A leucine on a loop, just ahead of a run of glycines, is the landmark of this site on the molybdopterin synthase sulfur carrier subunit from Bacteria candidate phyla. The binder is an antibody Fv. Every structure and outcome described here comes from modelling, and none has been verified by experiment.

Target sequence: MNVNVYIPTPFRRATNNKDVVSLDAPDVRGLLDGLEARFEGLRGLVRNEQGEVHHHVNIYVNSEAIESLAGLATSLKDGDEVSIIPALAGGGPALAGGGTPSTRN

Starting binder: VH: EVQLQQSGPELVRPGASMKISCKASGYRFKNYYMNWVKQSHGKNLEWIGLILPIGGETSYNQKFKGKATLTVDKSSSTAYMELLSLTSEDSAVYYCARMDTNDYFTYEIDYWGQGTTLTVSS VL: QAVVTQESALTTSPGETVTLTCRSSTGAVTTGNYANWVQEKPDHLFTGLIGGTSNRNPGVPARFSGSLIGDKAALTITGAQTEDEAIYFCALWYSIRWVFGGGTKLTVL

A model of the two together, with the target as the first chain:
């Protein structure tokens, strides 16, 4: 299934400054696998080493958050639009490592 | 070129409702947060809230919950703010402002609309 | 409620270096507050200068820089120009909301 993927500004260095990338994938997991294979600089930006999407990253399929669908198993079809969008994060007092979002317990 | 074009100035009666528009161009509207900001007489800025157009997610300043409602029309790339039960304290200039992320999700309010003047008078 | 405090007014001269500060009532400003600096010129012309503490927005002159200095966020103008006469607001992010400072009126004489 050929889909267009929106790449948010902070990740565009890894995609040769492209804001949209086209790939074939059967589902969201396969799409992320394909993106990371094509653009090695994306590794670790969307998902952690366990293959889970970071809390500070949201993924939408045709304007629906994947949490409202089947998550990474969400099926894709030709012409689907997938958007990778930074989530809002909290600010606060100084933390080890600087301005990243606070980690939940 | 990113542009945010707001609706024109409004004169309304107390108790009315009013919707201000912010038409975006020059970027992928649905993929960037849109903030709304109130500037009262004497230059003070107050953040009202924000919306992410793609999913419709909002966050509001608690002061403006029940006063302001943020919506979008993705097909026209237009953000809206509706103000309810207007009083003279709502007389101000209102701005939409785009927010981008940069390097590791740092938030950047980069482009502002020209402002919409609202006057609430009897 | 968090309060964000700025100098009410500062005066500088063309070619001088001036630093505007942004203080948080909740404690030291950190990178997690994503400090933003916004310029207001006459006729309600707002321009975002700096976000994420130090990230200069595209097209913003290199004389504008952002940093943390002590407990505060700071905007430094190195070699101020007469066109820099404006009101400068900072905004700090607190969890799910922005709080704006009261603005600093910069006069360049």
């Amino acid at each position: 299934m050929n889909v267009n993927v929106y790449i948010p500004t902070p990740f565009r260095r890894a995609t040769n400054n492209k804001d949209v990338v086209s790939l074939d994938a059967p589902d969201v997991r396969g799409l992320l696998d394909g993106l990371e294979a094509r653009f090695e600089g994306l590794r670790g930006l969307v998902r952690n080493e366990q293959g889970e999407v970071h809390h500070h990253v949201n993924i939408y399929v045709n304007s629906e958050a994947i949490e409202s669908l089947a998550g990474l198993a969400t099926s894709l079809k030709d012409g689907d639009e997938v958007s990778i969008i930074p989530a809002l994060a909290g600010g606060g007092p100084a933390l080890a490592g600087g301005g990243t979002p606070s980690t939940r317990n | 070129e990113v542009q945010l074009q707001q609706s024109g100035p409004e004169l309304v009666r107390p108790g009315a409702s009013m919707k201000i528009s912010c038409k975006a161009s020059g970027y992928r509207f649905k993929n960037y947060y849109m903030n709304w900001v109130k500037q009262s007489h004497g230059k003070n800025l107050e953040w009202i809230g924000l919306i992410l157009p793609i999913g419709g997610e909002t966050s509001y300043n608690q002061k403006f919950k029940g006063k302001a409602t943020l919506t979008v029309d993705k097909s026209s790339s237009t953000a809206y703010m509706e103000l309810l039960s207007l009083t003279s304290e709502d007389s101000a200039v209102y701005y939409c402002a785009r927010m981008d992320t940069n390097d590791y999700f740092t938030y950047e309010i980069d482009y502002w609309g020209q402002g919409t003047t609202l006057t609430v008078s009897s | 409620q968090a309060v964000v405090t700025q100098e009410s007014a500062l005066t500088t001269s063309p070619g001088e270096t001036v630093t505007l500060t942004c203080r948080s009532s909740t404690g030291a400003v950190t990178t997690g507050n994503y400090a933003n600096w916004v310029q207001e010129k006459p006729d309600h012309l707002f321009t975002g200068l700096i976000g994420g503490t130090s990230n200069r927005n595209p097209g913003v002159p290199a004389r504008f820089s952002g940093s943390l200095i002590g407990d505060k966020a700071a905007l430094t103008i190195t070699g101020a120009q007469t066109e820099d006469e404006a009101i400068y607001f900072c905004a700090l992010w607190y969890s799910i909301r922005w709080v704006f400072g009261g603005g600093t009126k910069l006069t360049v004489l």

H: and L: mark the binder's heavy and light chains, each numbered sequentially, and residues without a prefix belong to the target. The leucine is Leu88. Each design modifies the current lead and is compared with it, beginning with the starting binder.

Q: If we make L:G32Q/L:Y34H, do we lose predicted affinity?

A: No, we gain it, and this becomes the current lead. In CDR-L1, L:Gly32 and L:Tyr34 only graze Gly99 and Pro101 in the target's tail, and neither replacement makes a lasting contact. The binder shifts, but the contacts do not explain the gain.

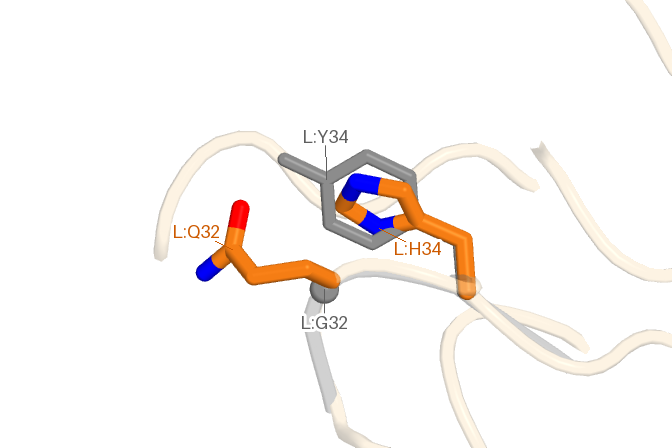
L:G32Q/L:Y34H, with old side chains gray and new ones orange; target residues, blue in these close-ups, are too distant to appear here. Throughout, dashed lines are the polar contacts of just the one model drawn; the text goes by what most predictions agree on, which may be fewer bonds.

Q: So if I introduce H:G55N/H:E57H, does modelled binding go down?

A: Yes, it drops, so the lead stays. In CDR-H2, H:Asn55 gains a hydrogen bond to Tyr60, but H:His57 loses the one the glutamate made. H:Leu52 also leaves Ile85, and H:Tyr33 loses its bond to the Pro86 backbone. The new bond apparently cannot make up for the rearrangement.

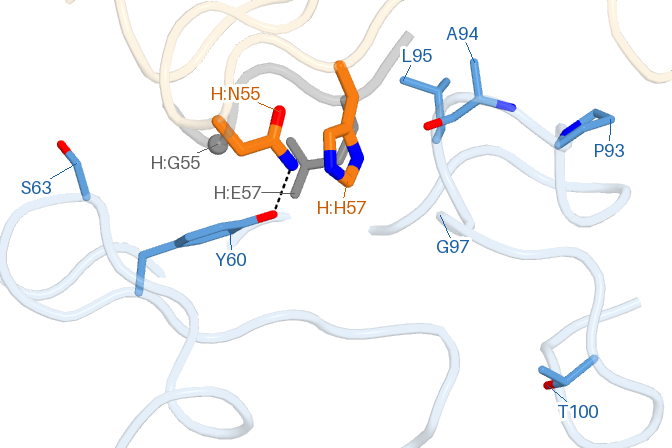
H:G55N/H:E57H near Tyr60, Ser63, Ala94 and Leu95.

Q: If the binder carried H:I54V/H:D103N, would its predicted binding get stronger?

A: No, it would weaken, and we keep the lead. H:Val54 still packs against Tyr60 and trades packing on Ser63 for a backbone hydrogen bond. In CDR-H3, neutral H:Asn103 gives up the aspartate's salt bridge to Arg13. Losing that charge pair is a plausible cause, though the substitutions are not tested separately.

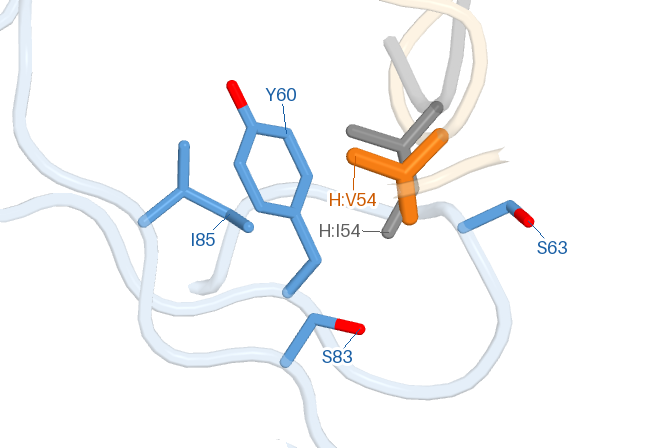
H:I54V beside Tyr60, Ser63 and Ile85.

Q: If we make H:N102H/L:I96P, do we lose computed affinity?

A: No, we gain it, and both substitutions join the lead. H:Asn102 in CDR-H3 only brushes Thr9 and Pro10, whereas the histidine ring rests against Thr9. In CDR-L3, L:Pro96 just reaches Ala89, where isoleucine had no stable contact. Added packing or a stiffer loop may outweigh the loss of H:Tyr33's bond to Pro86.

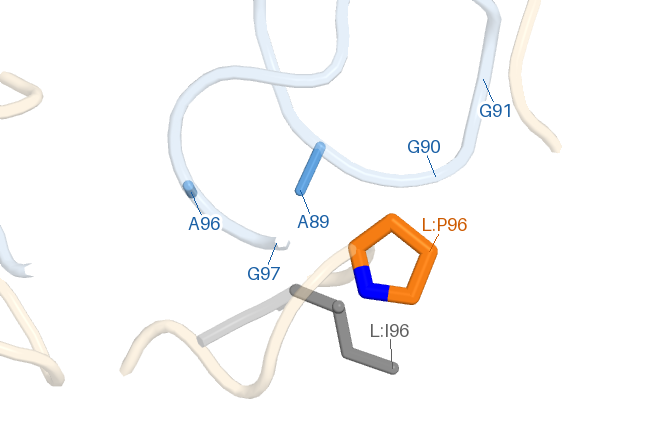
L:I96P near Ala89, Gly90 and Gly91.

Q: So if I introduce H:Y33A/H:G55R, does predicted binding go down?

A: Yes, it drops sharply, and the pair is discarded. The model finds no reliable placement for the binder, so the new contacts are unknown. Alanine removes the CDR-H1 ring that lay against Leu88, while arginine adds bulk and charge where glycine skimmed Tyr60 and Ser63. Either could be responsible.

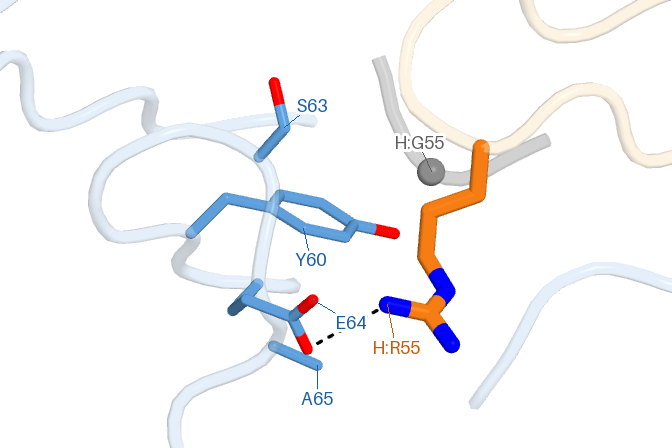
H:G55R near Tyr60, Ser63 and Glu64.

Q: If the binder carried H:E108D/L:H34Y, would its modelled binding get stronger?

A: No, it would weaken, leaving the lead unchanged. Neither acid at H:108 in CDR-H3 holds a target contact, and the restored L:Tyr34 only grazes Gly90 and Gly91. As the binder shifts, H:Tyr33 gains hydrogen bonds to the Pro86 and Leu88 backbone, but H:Tyr107 comes off Leu88. That lost packing may matter more.

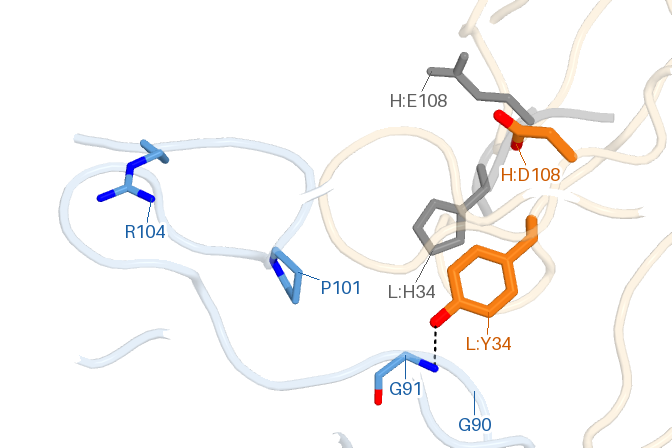
H:E108D/L:H34Y with Gly90, Gly91, Pro101 and Arg104.

Q: If we make H:T101G/L:H34Y, do we lose predicted affinity?

A: Yes, affinity falls, and the lead stands. Glycine removes the CDR-H3 side chain that packed against Pro86. L:Tyr34 reaches Pro93, but H:Tyr107 again leaves Leu88, and H:Arg28 loses its salt bridge to Asp19. New hydrogen bonds to Ser83 and Tyr6 do not appear to compensate.

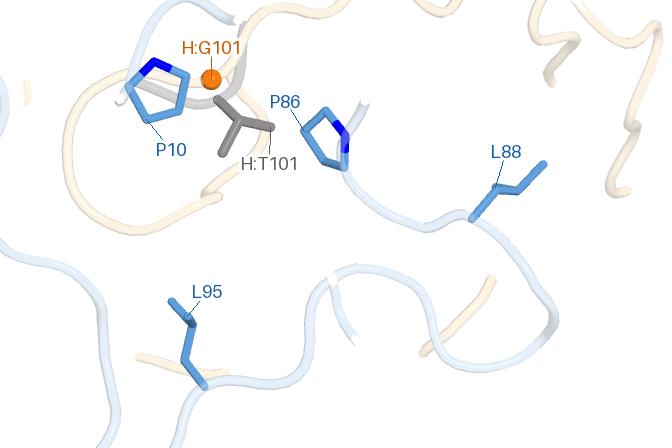
H:T101G near Pro10, Pro86 and Leu88.

Q: So if I introduce H:L52P, does computed binding go down?

A: Yes, it drops steeply, with no dependable model of the complex, so leucine stays. H:Leu52 in CDR-H2 lies against Tyr60 and Ile85, a nonpolar patch on the target's strands. Proline has less reach and constrains the backbone, so it probably sacrifices this packing, the loop's shape, or both.

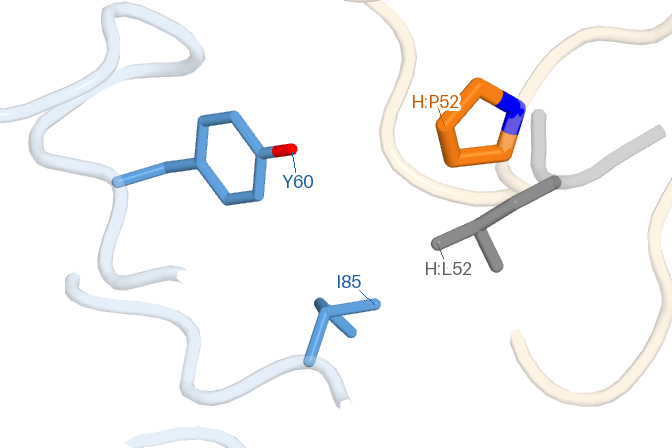
H:L52P beside Tyr60 and Ile85.

Q: If the binder carried H:D103W/L:S95I, would its predicted binding get stronger?

A: No, it would weaken, and neither substitution is kept. H:Trp103 packs against Pro10 and Arg13, while L:Ile95 in CDR-L3 presses on Ala89 and Gly90, where serine made only glancing contacts. As with asparagine at H:103, the salt bridge disappears, suggesting that Arg13 is better served by charge than by bulk.

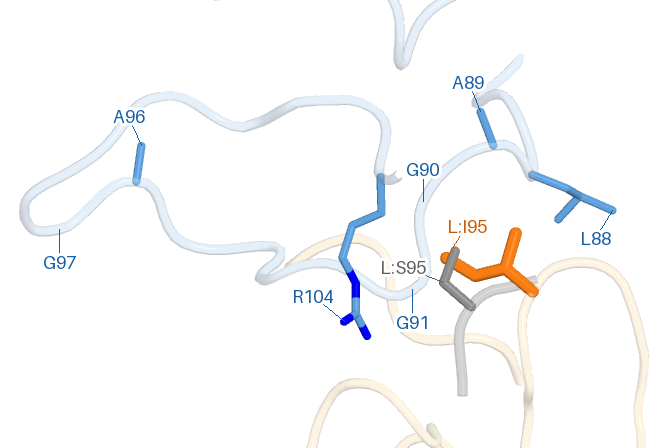
L:S95I near Leu88, Ala89 and Gly90.

Q: If we make H:R28V/H:Y107V, do we lose modelled affinity?

A: Yes, affinity falls, so we keep the lead. In CDR-H1, valine gives up both the arginine's packing on Tyr6 and its salt bridge to Asp19. In CDR-H3, H:Val107 meets Leu95 instead of Leu88. Both valines seem too short to do the work of the residues they replace.

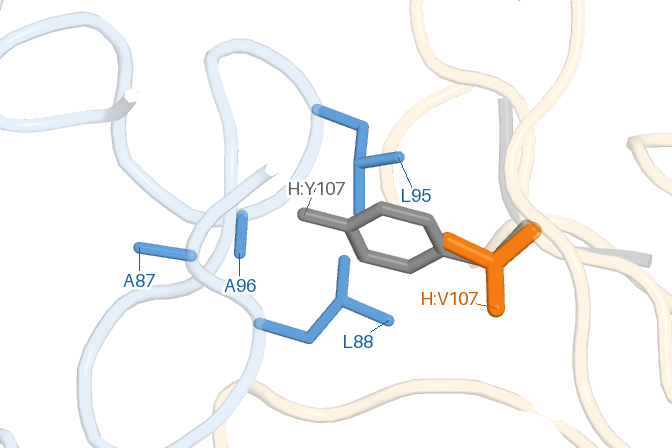
H:Y107V near Leu88 and Leu95.

Q: So if I introduce H:Y107G, does predicted binding go down?

A: Yes, it drops, and tyrosine stays. Glycine scarcely reaches Leu88, and the binder shifts so that H:Leu50 packs against Leu95. This lone substitution shows that the tyrosine contributes, probably by shielding Leu88 from water with its ring.

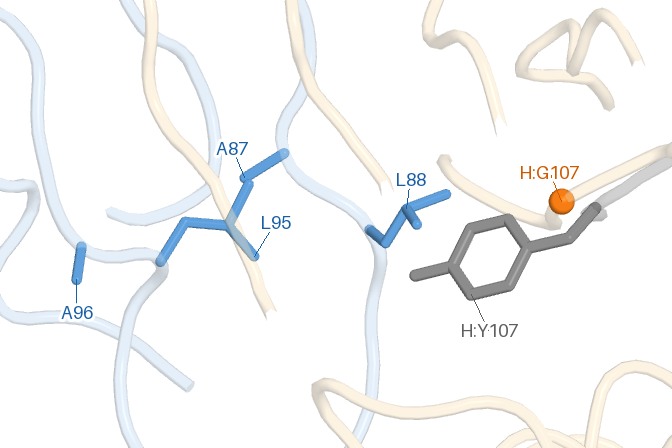
H:Y107G near Ala87, Leu88 and Leu95.

Q: If the binder carried H:T58P, would its computed binding get stronger?

A: No, it would weaken, and the lead is retained. Neither residue at this CDR-H2 position has a steady contact with the target, yet neighboring H:Glu57 loses its hydrogen bond to Tyr60. Proline may distort the backbone that positions the glutamate.

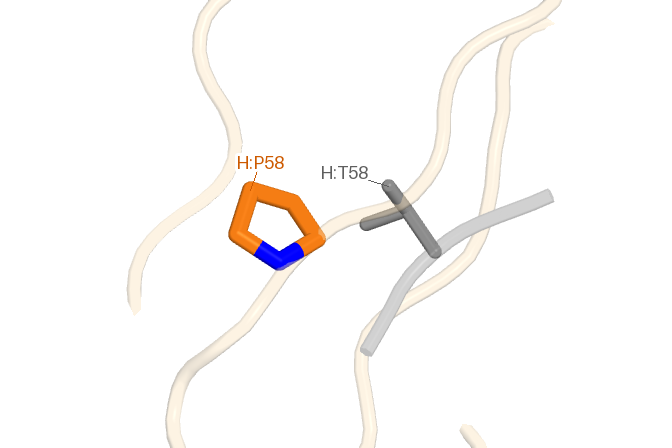
H:T58P, with no target residue near enough to draw.

Q: If we make L:W93F/L:P96L, do we lose predicted affinity?

A: No, affinity is roughly kept, and the lead does not change. In CDR-L3, L:Trp93 only brushes Ala96 in the lead's model, and phenylalanine makes no lasting contact. L:Leu96 adds packing on Leu88 and Ala89. The effects may cancel, or both may be small.

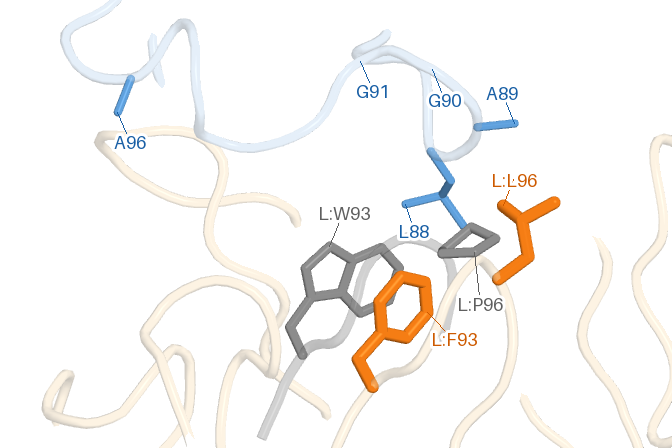
L:W93F/L:P96L near Leu88, Ala89 and Ala96.

Q: So if I introduce H:Y104M/H:Y107I, does modelled binding go down?

A: Yes, it drops, and the pair is set aside. H:Ile107 still packs against Leu88, but H:Met104 loses the tyrosine's hydrogen bond to Arg13. The H:Asp103 salt bridge goes too, and H:Phe105 lifts off Pro10 and Phe11. CDR-H3 seems to loosen its hold on this helix.

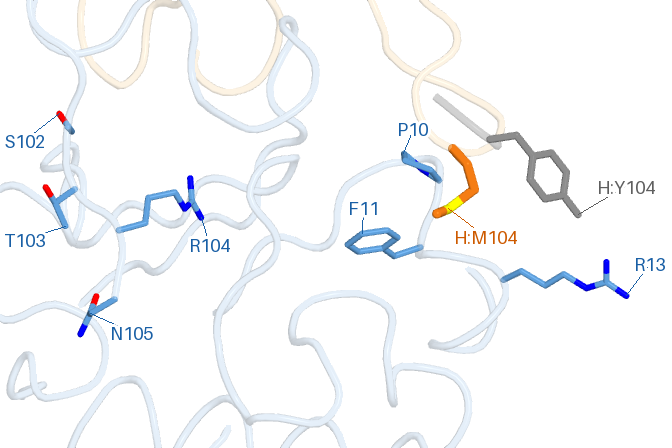
H:Y104M near Pro10, Phe11 and Arg13.

Q: If the binder carried H:R28Y/H:Y107F, would its predicted binding get stronger?

A: No, it would stay about the same, so the lead remains. H:Tyr28 lacks the salt bridge to Asp19 but packs against Tyr6 and Val20. H:Phe107 keeps Leu88 covered and reaches Gly91. This suggests that the ring at H:107 matters more than its hydroxyl, and that packing can stand in for charge at H:28.

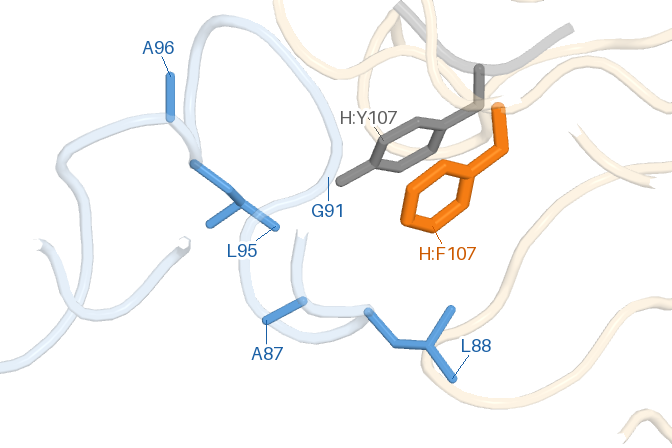
H:Y107F beside Leu88 and Gly91.

Q: If we make H:T101I, do we lose computed affinity?

A: No, we gain it, and this becomes the current lead. Threonine packs against Pro86, whereas isoleucine reaches both Pro86 and Leu88. It keeps threonine's branched shape but is larger and wholly nonpolar, which probably suits these hydrophobic neighbors. H:Tyr33 also regains its hydrogen bond to the Pro86 backbone.

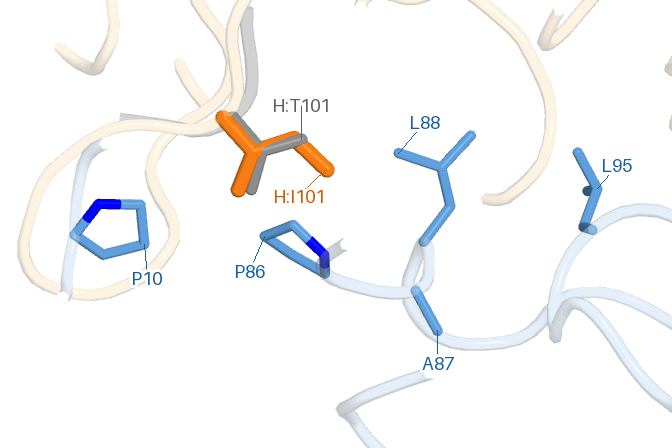
H:T101I beside Pro86 and Leu88.

Q: So if I introduce H:I101G/L:W93V, does predicted binding go down?

A: Yes, it drops heavily, and the lead stands. In this lead, H:Ile101 and L:Trp93 both lie against Leu88, and neither replacement does. Packing from H:101 on Pro86 also disappears, and H:His102 leaves Thr9. Uncovering the leucine from both chains at once probably explains the size of the loss.

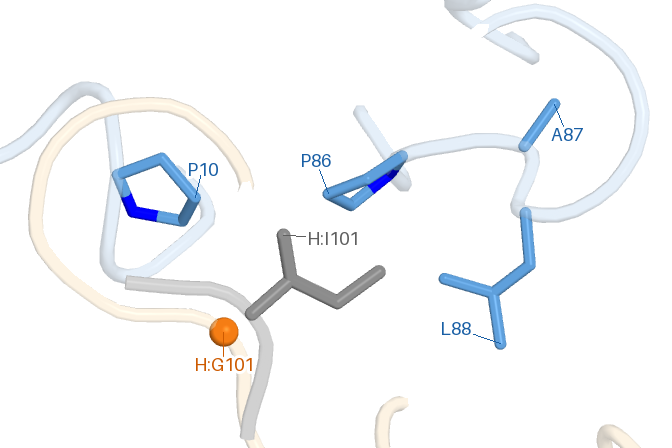
H:I101G near Pro86 and Leu88.

The best design overall carries H:T101I/H:N102H/L:G32Q/L:Y34H/L:I96P. It is predicted to bind far better than the starting binder, with a confidently modelled interface.

Final binder: VH: EVQLQQSGPELVRPGASMKISCKASGYRFKNYYMNWVKQSHGKNLEWIGLILPIGGETSYNQKFKGKATLTVDKSSSTAYMELLSLTSEDSAVYYCARMDIHDYFTYEIDYWGQGTTLTVSS VL: QAVVTQESALTTSPGETVTLTCRSSTGAVTTQNHANWVQEKPDHLFTGLIGGTSNRNPGVPARFSGSLIGDKAALTITGAQTEDEAIYFCALWYSPRWVFGGGTKLTVL

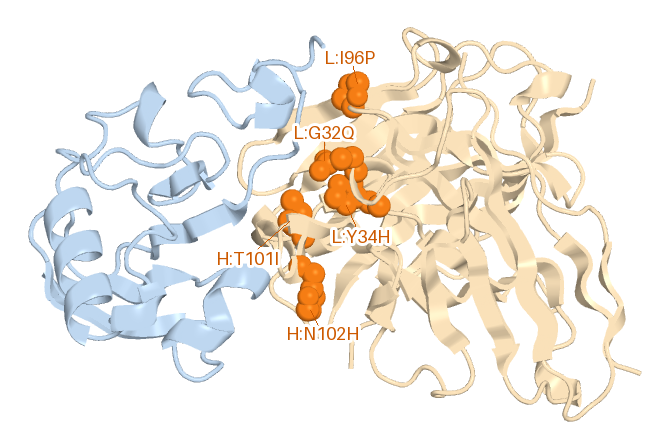
The final complex, with the target pale blue, the binder pale orange and the substituted side chains as orange spheres.

Above all, the predictions favor a hydrophobic enclosure around Leu88 and Pro86. H:Tyr33, H:Leu50, H:Met99, H:Ile101, H:Tyr107 and L:Trp93 surround the leucine, while H:Phe105 links Pro86 with Phe11 and His56. Substitutions made alone support a branched nonpolar side chain at H:101 and tyrosine over glycine at H:107, where phenylalanine also appears tolerated.

On the target's strands, the models favor leucine at H:52 against Ile85 and a glutamate at H:57 that can hydrogen-bond to Tyr60. At the helix, they favor an acid at H:103 facing Arg13, with H:Asp100 and H:His102 meeting Thr9. H:Lys30 pairs with Glu81, and H:28 appears to accept either arginine or an aromatic ring against Tyr6. Histidine at L:34 fares better than tyrosine, though it is never tested alone.

The predictions argue against shrinking the side chains around Leu88, removing the charge opposite Arg13, and placing proline at H:52 or H:58. Replacing H:Gly55 also looks risky, although the evidence comes only from paired substitutions.